User: The target is an SCP2 sterol-binding domain-containing protein from a Deltaproteobacteria bacterium, and the binder is a 77-residue minibinder.

Target sequence: MSTKEEFTDRIFKLIQPSLRVLPRWLEAIGAGVIISTVVEENPELKEELKELGGRVFLFEARDIEKRFYLIIEEEGQIKVLPHWPSPPDVTMRGDIKTLFDLFTGREDADTVFFSRKLEISGDTASAVHLKNILASIY

Starting binder: SEIDVEKYQKIGKKIFKKLMKRLEEGEEEEDEEELEEELEEEGGDDEEVIKEIVEFMIELAKIVKELRKELRKLKKQ

Computed backbone of the complex, before any changes:
């Protein structure tokens, strides 16, 4: 296990208990703030996200029965919401650990996407595009 | 009523950036009332929600600061 993997495992263990008790609205605010900050600090990532502008991704953590919507705006900004009035373009379903590993780069995005750990439905071209963006960061 | 997550997320981001800057500059104490006032000025209208967000942003900023500190140590190895 690499030093980065060891570090991300420690972070996950730290936050995991909170994910079951925090209100959905507060989790969405926290996730949105963190992800938006990362995007703002990485102009290359923001430019790549513009290619997915207007897309809505639904992520479902089946083991904790929670879901969140990731909305990518035309200029590459993002927001995270607990609800969305329309069907998402892409749904990605897996355990919370799988989703955490994907977003943090703890596990290779190609491995996560082609494993049986993640169920993807909807606009698979957009899903693959997001995978490639995530793979390019890590 | 229902919480306007999109509105509070934008405001929360501003608060978080200010907190991270203060913590990186070595400030030891956060003024919760000042941050609550800023949220109200930016359009927050639910006192309970405002308090929850401020407390959460302070905790989140402290965690991120500690994580950044640990990451810098690991990169120096």
């Amino acid at each position: 296990m690499s030093t980065k993997e060891e570090f991300t495992d420690r972070i996950f263990k730290l936050i995991q208990p909170s994910l079951r008790v925090l209100p959905r609205w507060l989790e969405a605010i926290g996730a949105g703030v963190i992800i938006s900050t990362v995007v703002e600090e990485n102009p290359e990532l923001k430019e790549e996200l513009k290619e997915l502008g207007g897309r809505v991704f639904l992520f479902e953590a089946r083991d904790i029965e929670k879901r969140f919507y990731l909305i990518i705006e035309e200029e590459g900004q993002i927001k995270v919401l607990p609800h969305w009035p329309s069907p998402p373009d892409v749904t990605m379903r897996g355990d919370i650990k799988t989703l955490f590993d994907l977003f943090t780069g703890r596990e290779d995005a190609d491995t996560v996407f082609f494993s049986r750990k993640l169920e993807i439905s909807g606009d698979t071209a957009s899903a693959v595009h997001l995978k490639n963006i995530l793979a390019s960061i890590y | 009523s229902e919480i306007d997550v999109e509105k509070y997320q934008k405001i929360g981001k501003k608060i978080f950036k200010k907190l991270m800057k203060r913590l990186e500059e070595g400030e030891e104490e956060e003024d919760e009332e000042e941050l609550e006032e800023e949220l109200e000025e930016e359009g927050g209208d639910d006192e309970e929600v405002i308090k929850e967000i401020v407390e959460f942003m302070i905790e989140l900023a402290k965690i991120v600061k500690e994580l950044r500190k640990e990451l810098r140590k690991l990169k120096k190895q």

Where does the binder sit?

Reply: Its first and third helices cover a largely hydrophobic, helical face of the target, including Phe7, Leu14, Trp25, Ile29, Val33 and Ile34, with Glu40, Glu41 and Lys79 at the edges. All structures and binding outcomes here are computed predictions, not measurements.

User: Round one is Y8D, in the binder's first helix. Tyr8 only grazes target Ile29. What happens?

Reply: The substitution is predicted to be neutral and is not kept. The binder shifts and Asp8 meets target Trp25, with gains and losses elsewhere that may cancel out.

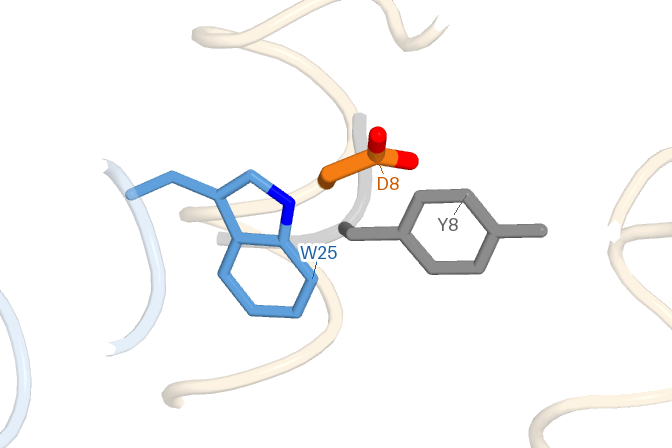
Y8D near target Trp25, old binder overlaid on the new pose, with the old side chain gray, the new one orange and target residues blue. The close-ups each come from a single predicted structure, whose polar contacts are dashed; the text counts only contacts that most of the models share.

User: What about I53L, in the third helix? Ile53 rests against target Trp25 and Ile29.

Reply: Predicted affinity decreases sharply. Leu53 only brushes target Leu26 and Ile29, and binder Phe16 and Met57 lose contact with target Ile34 and Val33, respectively. Leucine is similarly hydrophobic, so altered packing is the likelier cause.

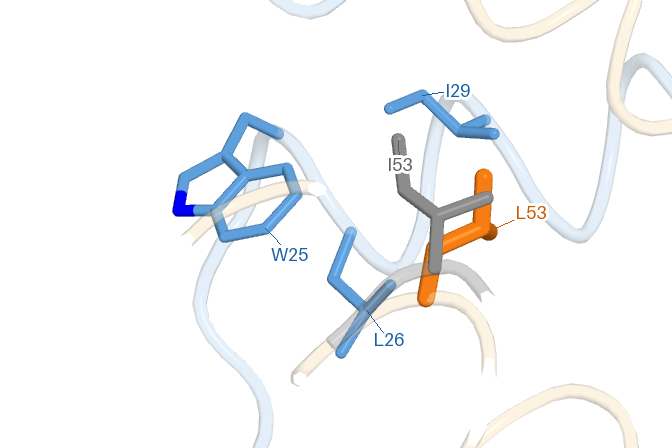
I53L beside target Trp25, Leu26 and Ile29.

User: Next is Q9D. Binder Gln9 hydrogen-bonds to the backbone of target Ala28 and Val80 and touches Ile29 and Gly32.

Reply: The modelled interface deteriorates greatly. The binder adopts a different pose, with Asp9 against target Trp25. Aspartate is shorter and lacks glutamine's amide donor, so it probably cannot reproduce those bonds.

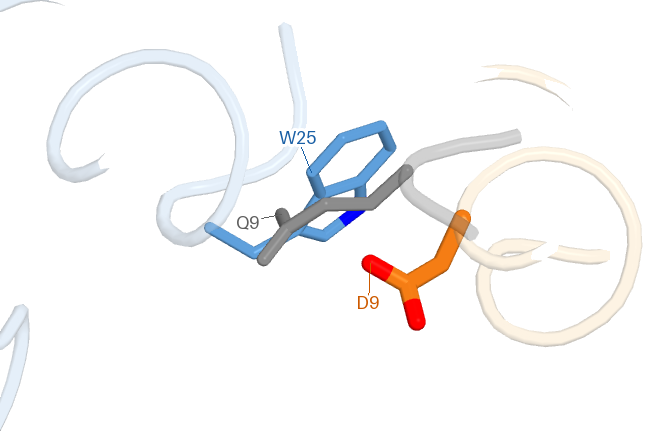
Q9D and target Trp25, with the old binder overlaid on the new pose.

User: And E6D+Q9V+I53M? Alongside the Gln9 and Ile53 contacts, this involves binder Glu6, which forms a salt bridge with target Lys79 near the like-charged Glu73.

Reply: The combination is predicted to be deleterious. In a shifted pose, Asp6 has no stable partner, Val9 touches target Trp25, Ile29 and Pro82, and Met53 touches Trp25. Losing the salt bridge and hydrogen bonds plausibly hurts, but the individual effects cannot be separated.

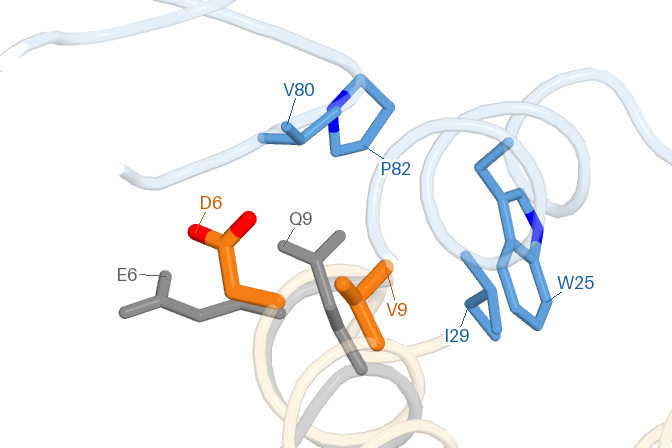
Q9V+E6D with target Trp25, Ile29, Val80 and Pro82, the old binder overlaid on the new pose.

User: How does V5H fare? Val5, early in the first helix, nestles among target Trp25, Leu81 and Pro82.

Reply: Predicted affinity decreases. His5 lies against target Pro23 instead, the binder shifts, and its Gln9 loses the bond to target Ala28. A larger, polar ring seems to fit this hydrophobic niche poorly.

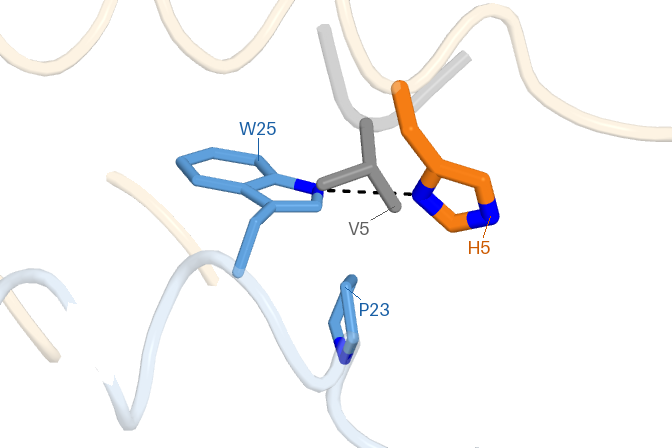
V5H with target Pro23 and Trp25, the old binder overlaid on the new pose.

User: Now E6R+K13A+L74F. Binder Glu6 pairs with target Lys79, Lys13 touches Ser36 and pairs with Glu40, and Leu74 meets target Thr3.

Reply: This is predicted to be strongly deleterious. No reliable pose emerges, so there are no new contacts to read. Arginine near target Lys79 could turn attraction into repulsion, though this round does not isolate it.

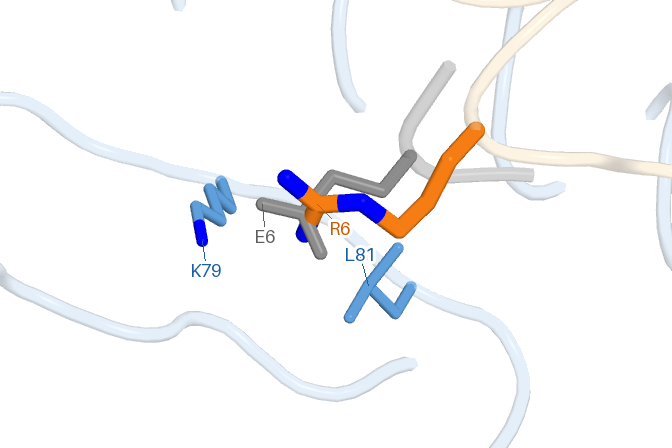
E6R near target Lys79 and Leu81.

User: What of V5A+I63V+L71M? Val5 fills its niche, while in the third helix Ile63 touches target Leu14 and Leu71 touches target Phe7.

Reply: The modelled interface deteriorates severely. The pose moves: Ala5 retains only target Pro82, Val63 meets Ile11, and Met71 reaches Val38, Glu41 and Tyr138. Binder Gln9 again loses its bond to target Ala28. Alanine may underfill the niche, although the other substitutions could contribute.

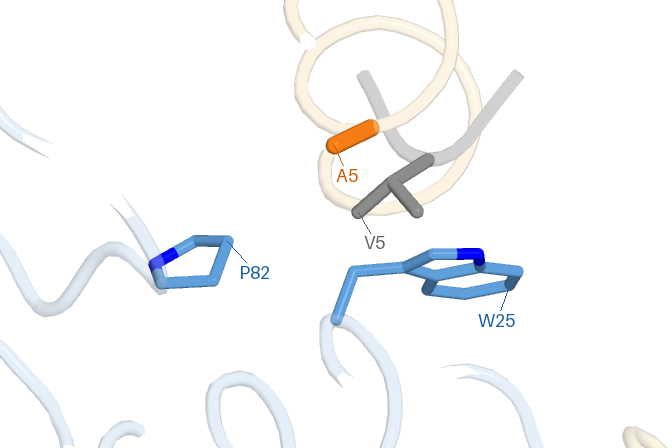
V5A with target Trp25 and Pro82, the old binder overlaid on the new pose.

User: Then V49S+E52H+L60A, all in the third helix. Val49 and Glu52 lie against target Trp25, and Leu60 against target Ile34.

Reply: Predicted affinity decreases steeply, and the binder cannot be placed with confidence. Serine and alanine both remove hydrophobic surface, a plausible cause that cannot be assigned to either alone.

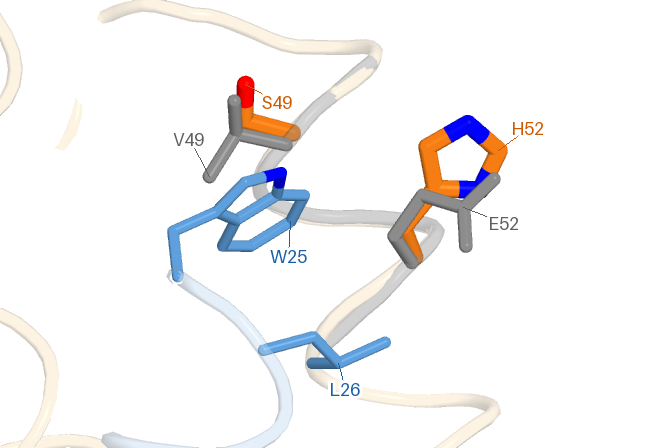
E52H+V49S near target Trp25 and Leu26, with the variant overlaid on the earlier pose.

User: What does E59Y do? Glu59, in the third helix, has no stable contact with the target.

Reply: The modelled interface improves, and this becomes the running best. Tyr59 lightly touches target Leu14, Ile15 and Ser18. An aromatic ring probably suits that mostly nonpolar patch better than a carboxylate, though the contacts are slight.

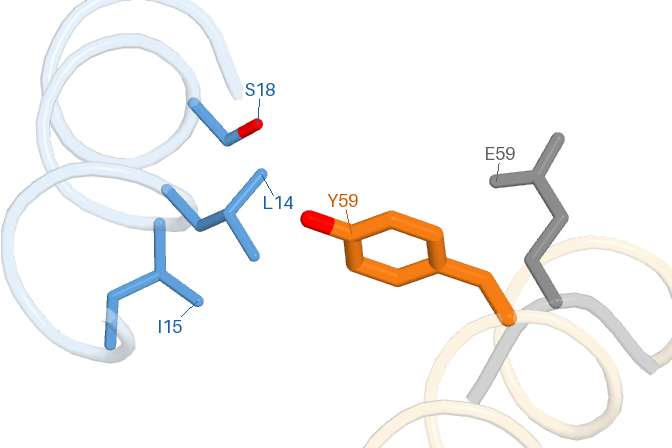
E59Y beside target Leu14, Ile15 and Ser18.

User: On that background, I3V+I53N+I63T? Binder Ile3, in the opening loop, touches target Trp25, Ile53 touches Trp25 and Ile29, and Ile63 now skims Ile11 and Ile15.

Reply: The set is predicted to be neutral and is dropped. Val3 keeps target Trp25, Asn53 grazes Leu26 and Ile29, and Thr63 has no steady partner. Binder Glu70 gains a salt bridge to target Arg10, which may compensate. The contacts don't explain why asparagine is tolerated here when leucine fares so poorly.

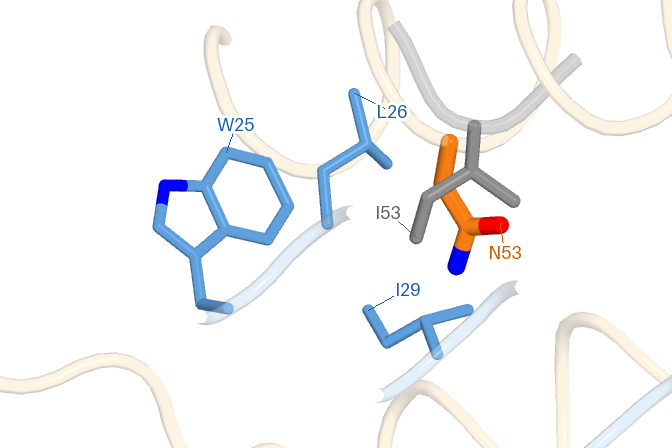
I53N beside target Trp25, Leu26 and Ile29.

User: Next, K17H+F56L+Y59L. Binder Lys17 pairs with target Glu40, Phe56 covers Leu22, Leu26 and Gly30, and Tyr59 has its light contacts.

Reply: Predicted affinity is about unchanged, so the running best stands. His17 hydrogen-bonds to target Thr37, Leu56 keeps only Leu26, and Leu59 makes no lasting contact. The hydrogen bond and new packing elsewhere may offset the losses.

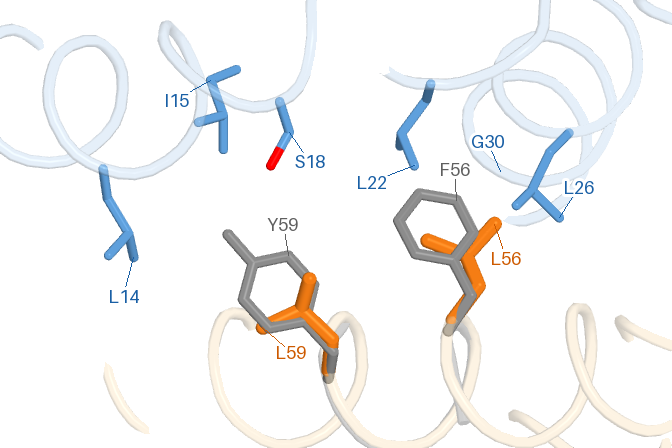
F56L+Y59L with target Leu14, Ile15, Ser18, Leu22, Leu26 and Gly30.

User: And K13L? Lys13, in the first helix, lies along target Ser36 and Glu40, forming a salt bridge with the latter.

Reply: It is predicted to be beneficial and joins E59Y in the running best. Leu13 sits against target Val33 and Ser36. Extending the hydrophobic contact apparently outweighs the salt bridge, perhaps because binder Lys17 still pairs with target Glu40.

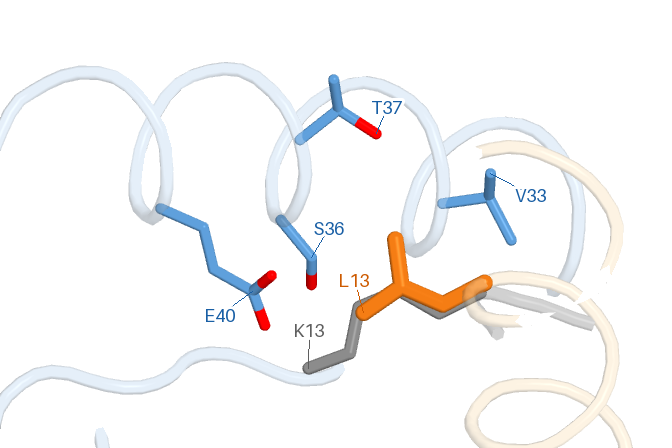
K13L with target Val33, Ser36, Thr37 and Glu40.

User: How about I3F+F56L+L60K? Binder Ile3 touches target Trp25, Phe56 covers Leu22, Leu26 and Gly30, and Leu60 meets Gly30 and Ile34.

Reply: The modelled interface deteriorates markedly. Phe3 keeps target Trp25, Leu56 keeps Leu26 and Gly30, and Lys60 keeps only Ile34. Since F56L also appears in a neutral set, suspicion falls on the other two, especially the charge placed against a nonpolar surface.

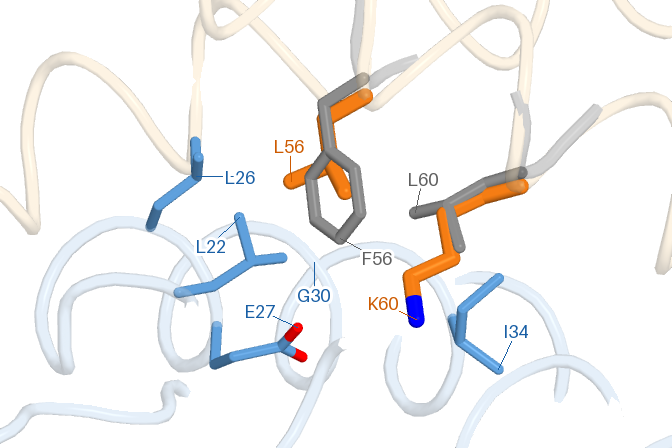
F56L+L60K with target Leu22, Leu26, Glu27, Gly30 and Ile34.

User: Now F16W+I63K+L74K. Phe16, in the first helix, spans target Val33, Ile34 and Thr37; binder Ile63 touches target Leu14, and Leu74 touches Thr3.

Reply: Predicted affinity decreases. Trp16 holds only target Val33, Lys63 stays by Leu14, and Lys74 loses steady contact. Packing also thins at binder Ile53, Phe56 and Met57. The bulkier ring may push the surfaces apart, but the lysines could share responsibility.

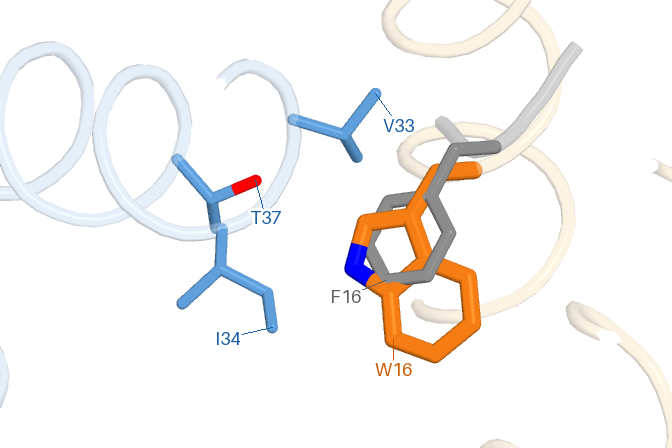
F16W beside target Val33, Ile34 and Thr37.

User: What about Y8R+I53R+L71M? Binder Tyr8 brushes target Ile29, Ile53 rests on Trp25 and Ile29, and Leu71 currently has no stable partner.

Reply: The predicted effect is strongly deleterious, with no dependable pose. Long, charged arginines may be hard to accommodate around target Ile29, but this remains a guess.

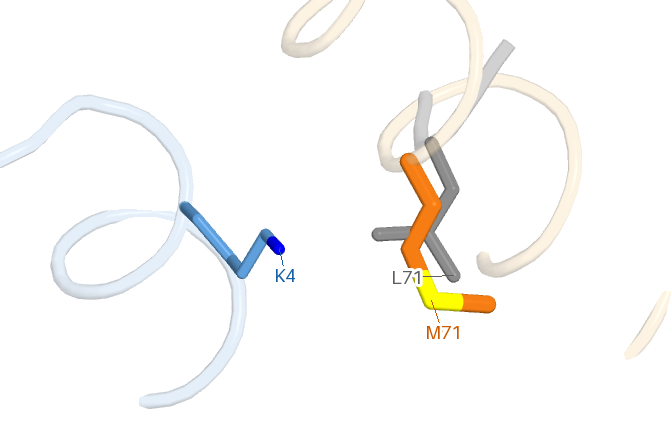
L71M near target Lys4, with the variant overlaid on the earlier pose.

User: And L19I+I53V+L67M? Leu19, in the first helix, makes no steady target contact. Binder Ile53 meets target Trp25 and Ile29, and Leu67, in the third helix, meets Phe7.

Reply: Predicted affinity increases, and all three enter the running best. Ile19 still has no stable partner, Val53 lightly touches target Trp25, Leu26 and Ile29, and Met67 reaches both Phe7 and Ile11. Methionine's flexible reach may help, as may the compact valine, but neither is tested alone.

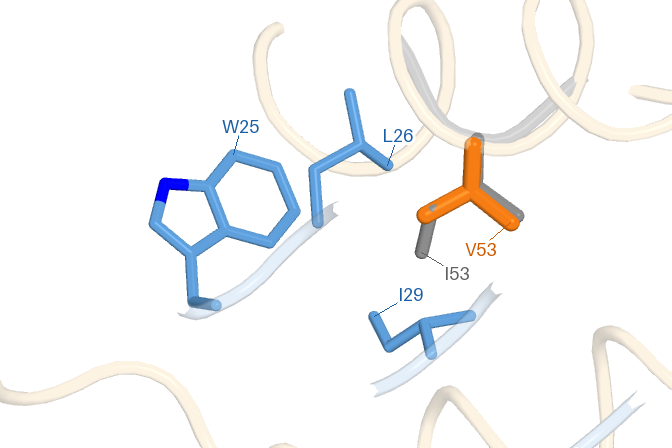
I53V beside target Trp25, Leu26 and Ile29.

User: What happens with Q9S? Binder Gln9 still bonds to the backbone of target Ala28 and Val80, beside Ile29 and Gly32.

Reply: The modelled interface deteriorates sharply. Ser9 merely skims target Ala28, Ile29 and Val33. Like aspartate and valine, serine is probably too short to bridge those backbone groups.

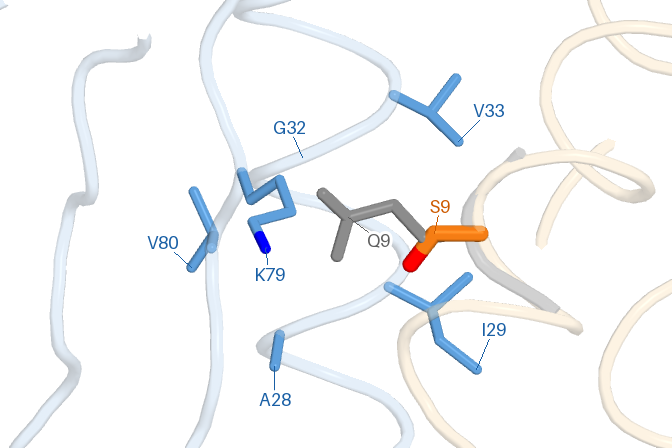
Q9S with target Ala28, Ile29, Gly32, Val33, Lys79 and Val80.

User: And L13R+F16M+L60Y? Binder Leu13 touches target Val33 and Ser36, Phe16 spans Val33, Ile34 and Thr37, and Leu60 meets Gly30 and Ile34.

Reply: Predicted affinity decreases greatly, and no trustworthy pose is found. All three alter the packing around target Val33 and Ile34, which may be too much reshaping at once. Charge alone is an unlikely explanation, since the starting design has lysine at position 13.

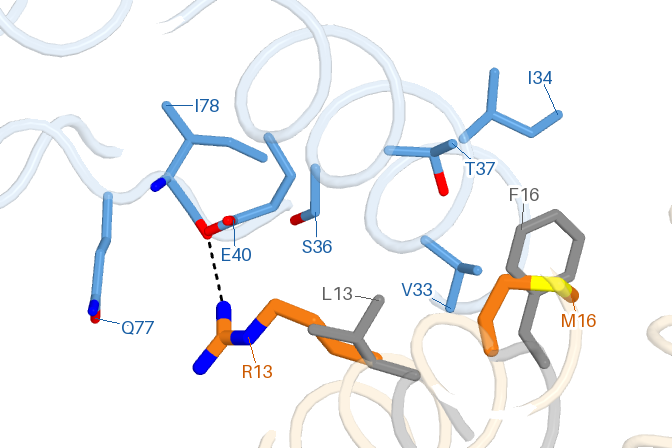
L13R+F16M with target Val33, Ile34, Ser36, Thr37, Glu40, Gln77 and Ile78.

User: Which design comes out best overall?

Reply: The one carrying K13L+L19I+I53V+E59Y+L67M. Its modelled interface is confident and greatly improved over the start.

Final binder: SEIDVEKYQKIGLKIFKKIMKRLEEGEEEEDEEELEEELEEEGGDDEEVIKEVVEFMIYLAKIVKEMRKELRKLKKQ

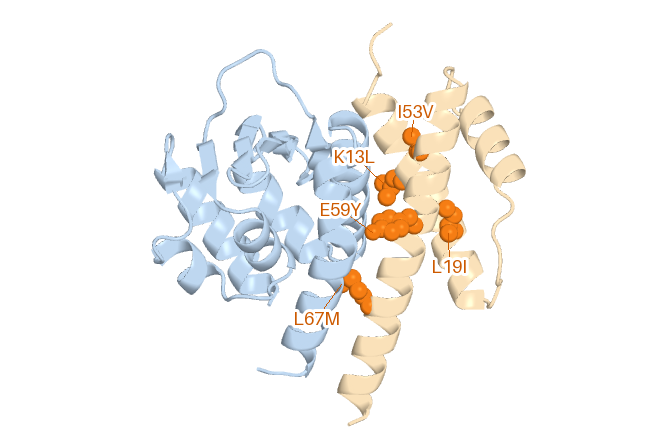
The final complex, with the target pale blue, the binder pale orange and side chains that differ from the start as orange spheres.

User: So what does this target want from a binder?

Reply: The predictions favor a close-fitting hydrophobic face anchored by glutamine at binder position 9, whose amide reaches the backbone of target Ala28 and Val80. Single substitutions also support a compact Val5 among target Trp25, Leu81 and Pro82, Leu13 against target Val33, and Tyr59 over lone glutamate near target Leu14 and Ile15.

Combined substitutions give less certain support for binder Phe16 and Leu60 around target Ile34, Val53 near target Trp25, and Met67 at target Phe7 and Ile11. Binder Phe56 covers target Leu26, though leucine can be tolerated there. At the rim, the best design keeps salt bridges from binder Glu6, Lys17 and Arg68 to target Lys79, Glu40 and Glu41, respectively.

The predictions argue against shortening Gln9, putting histidine at position 5 or leucine at 53, and, more tentatively, shrinking Val5 or Leu60 or placing long, charged side chains at 53 and 60.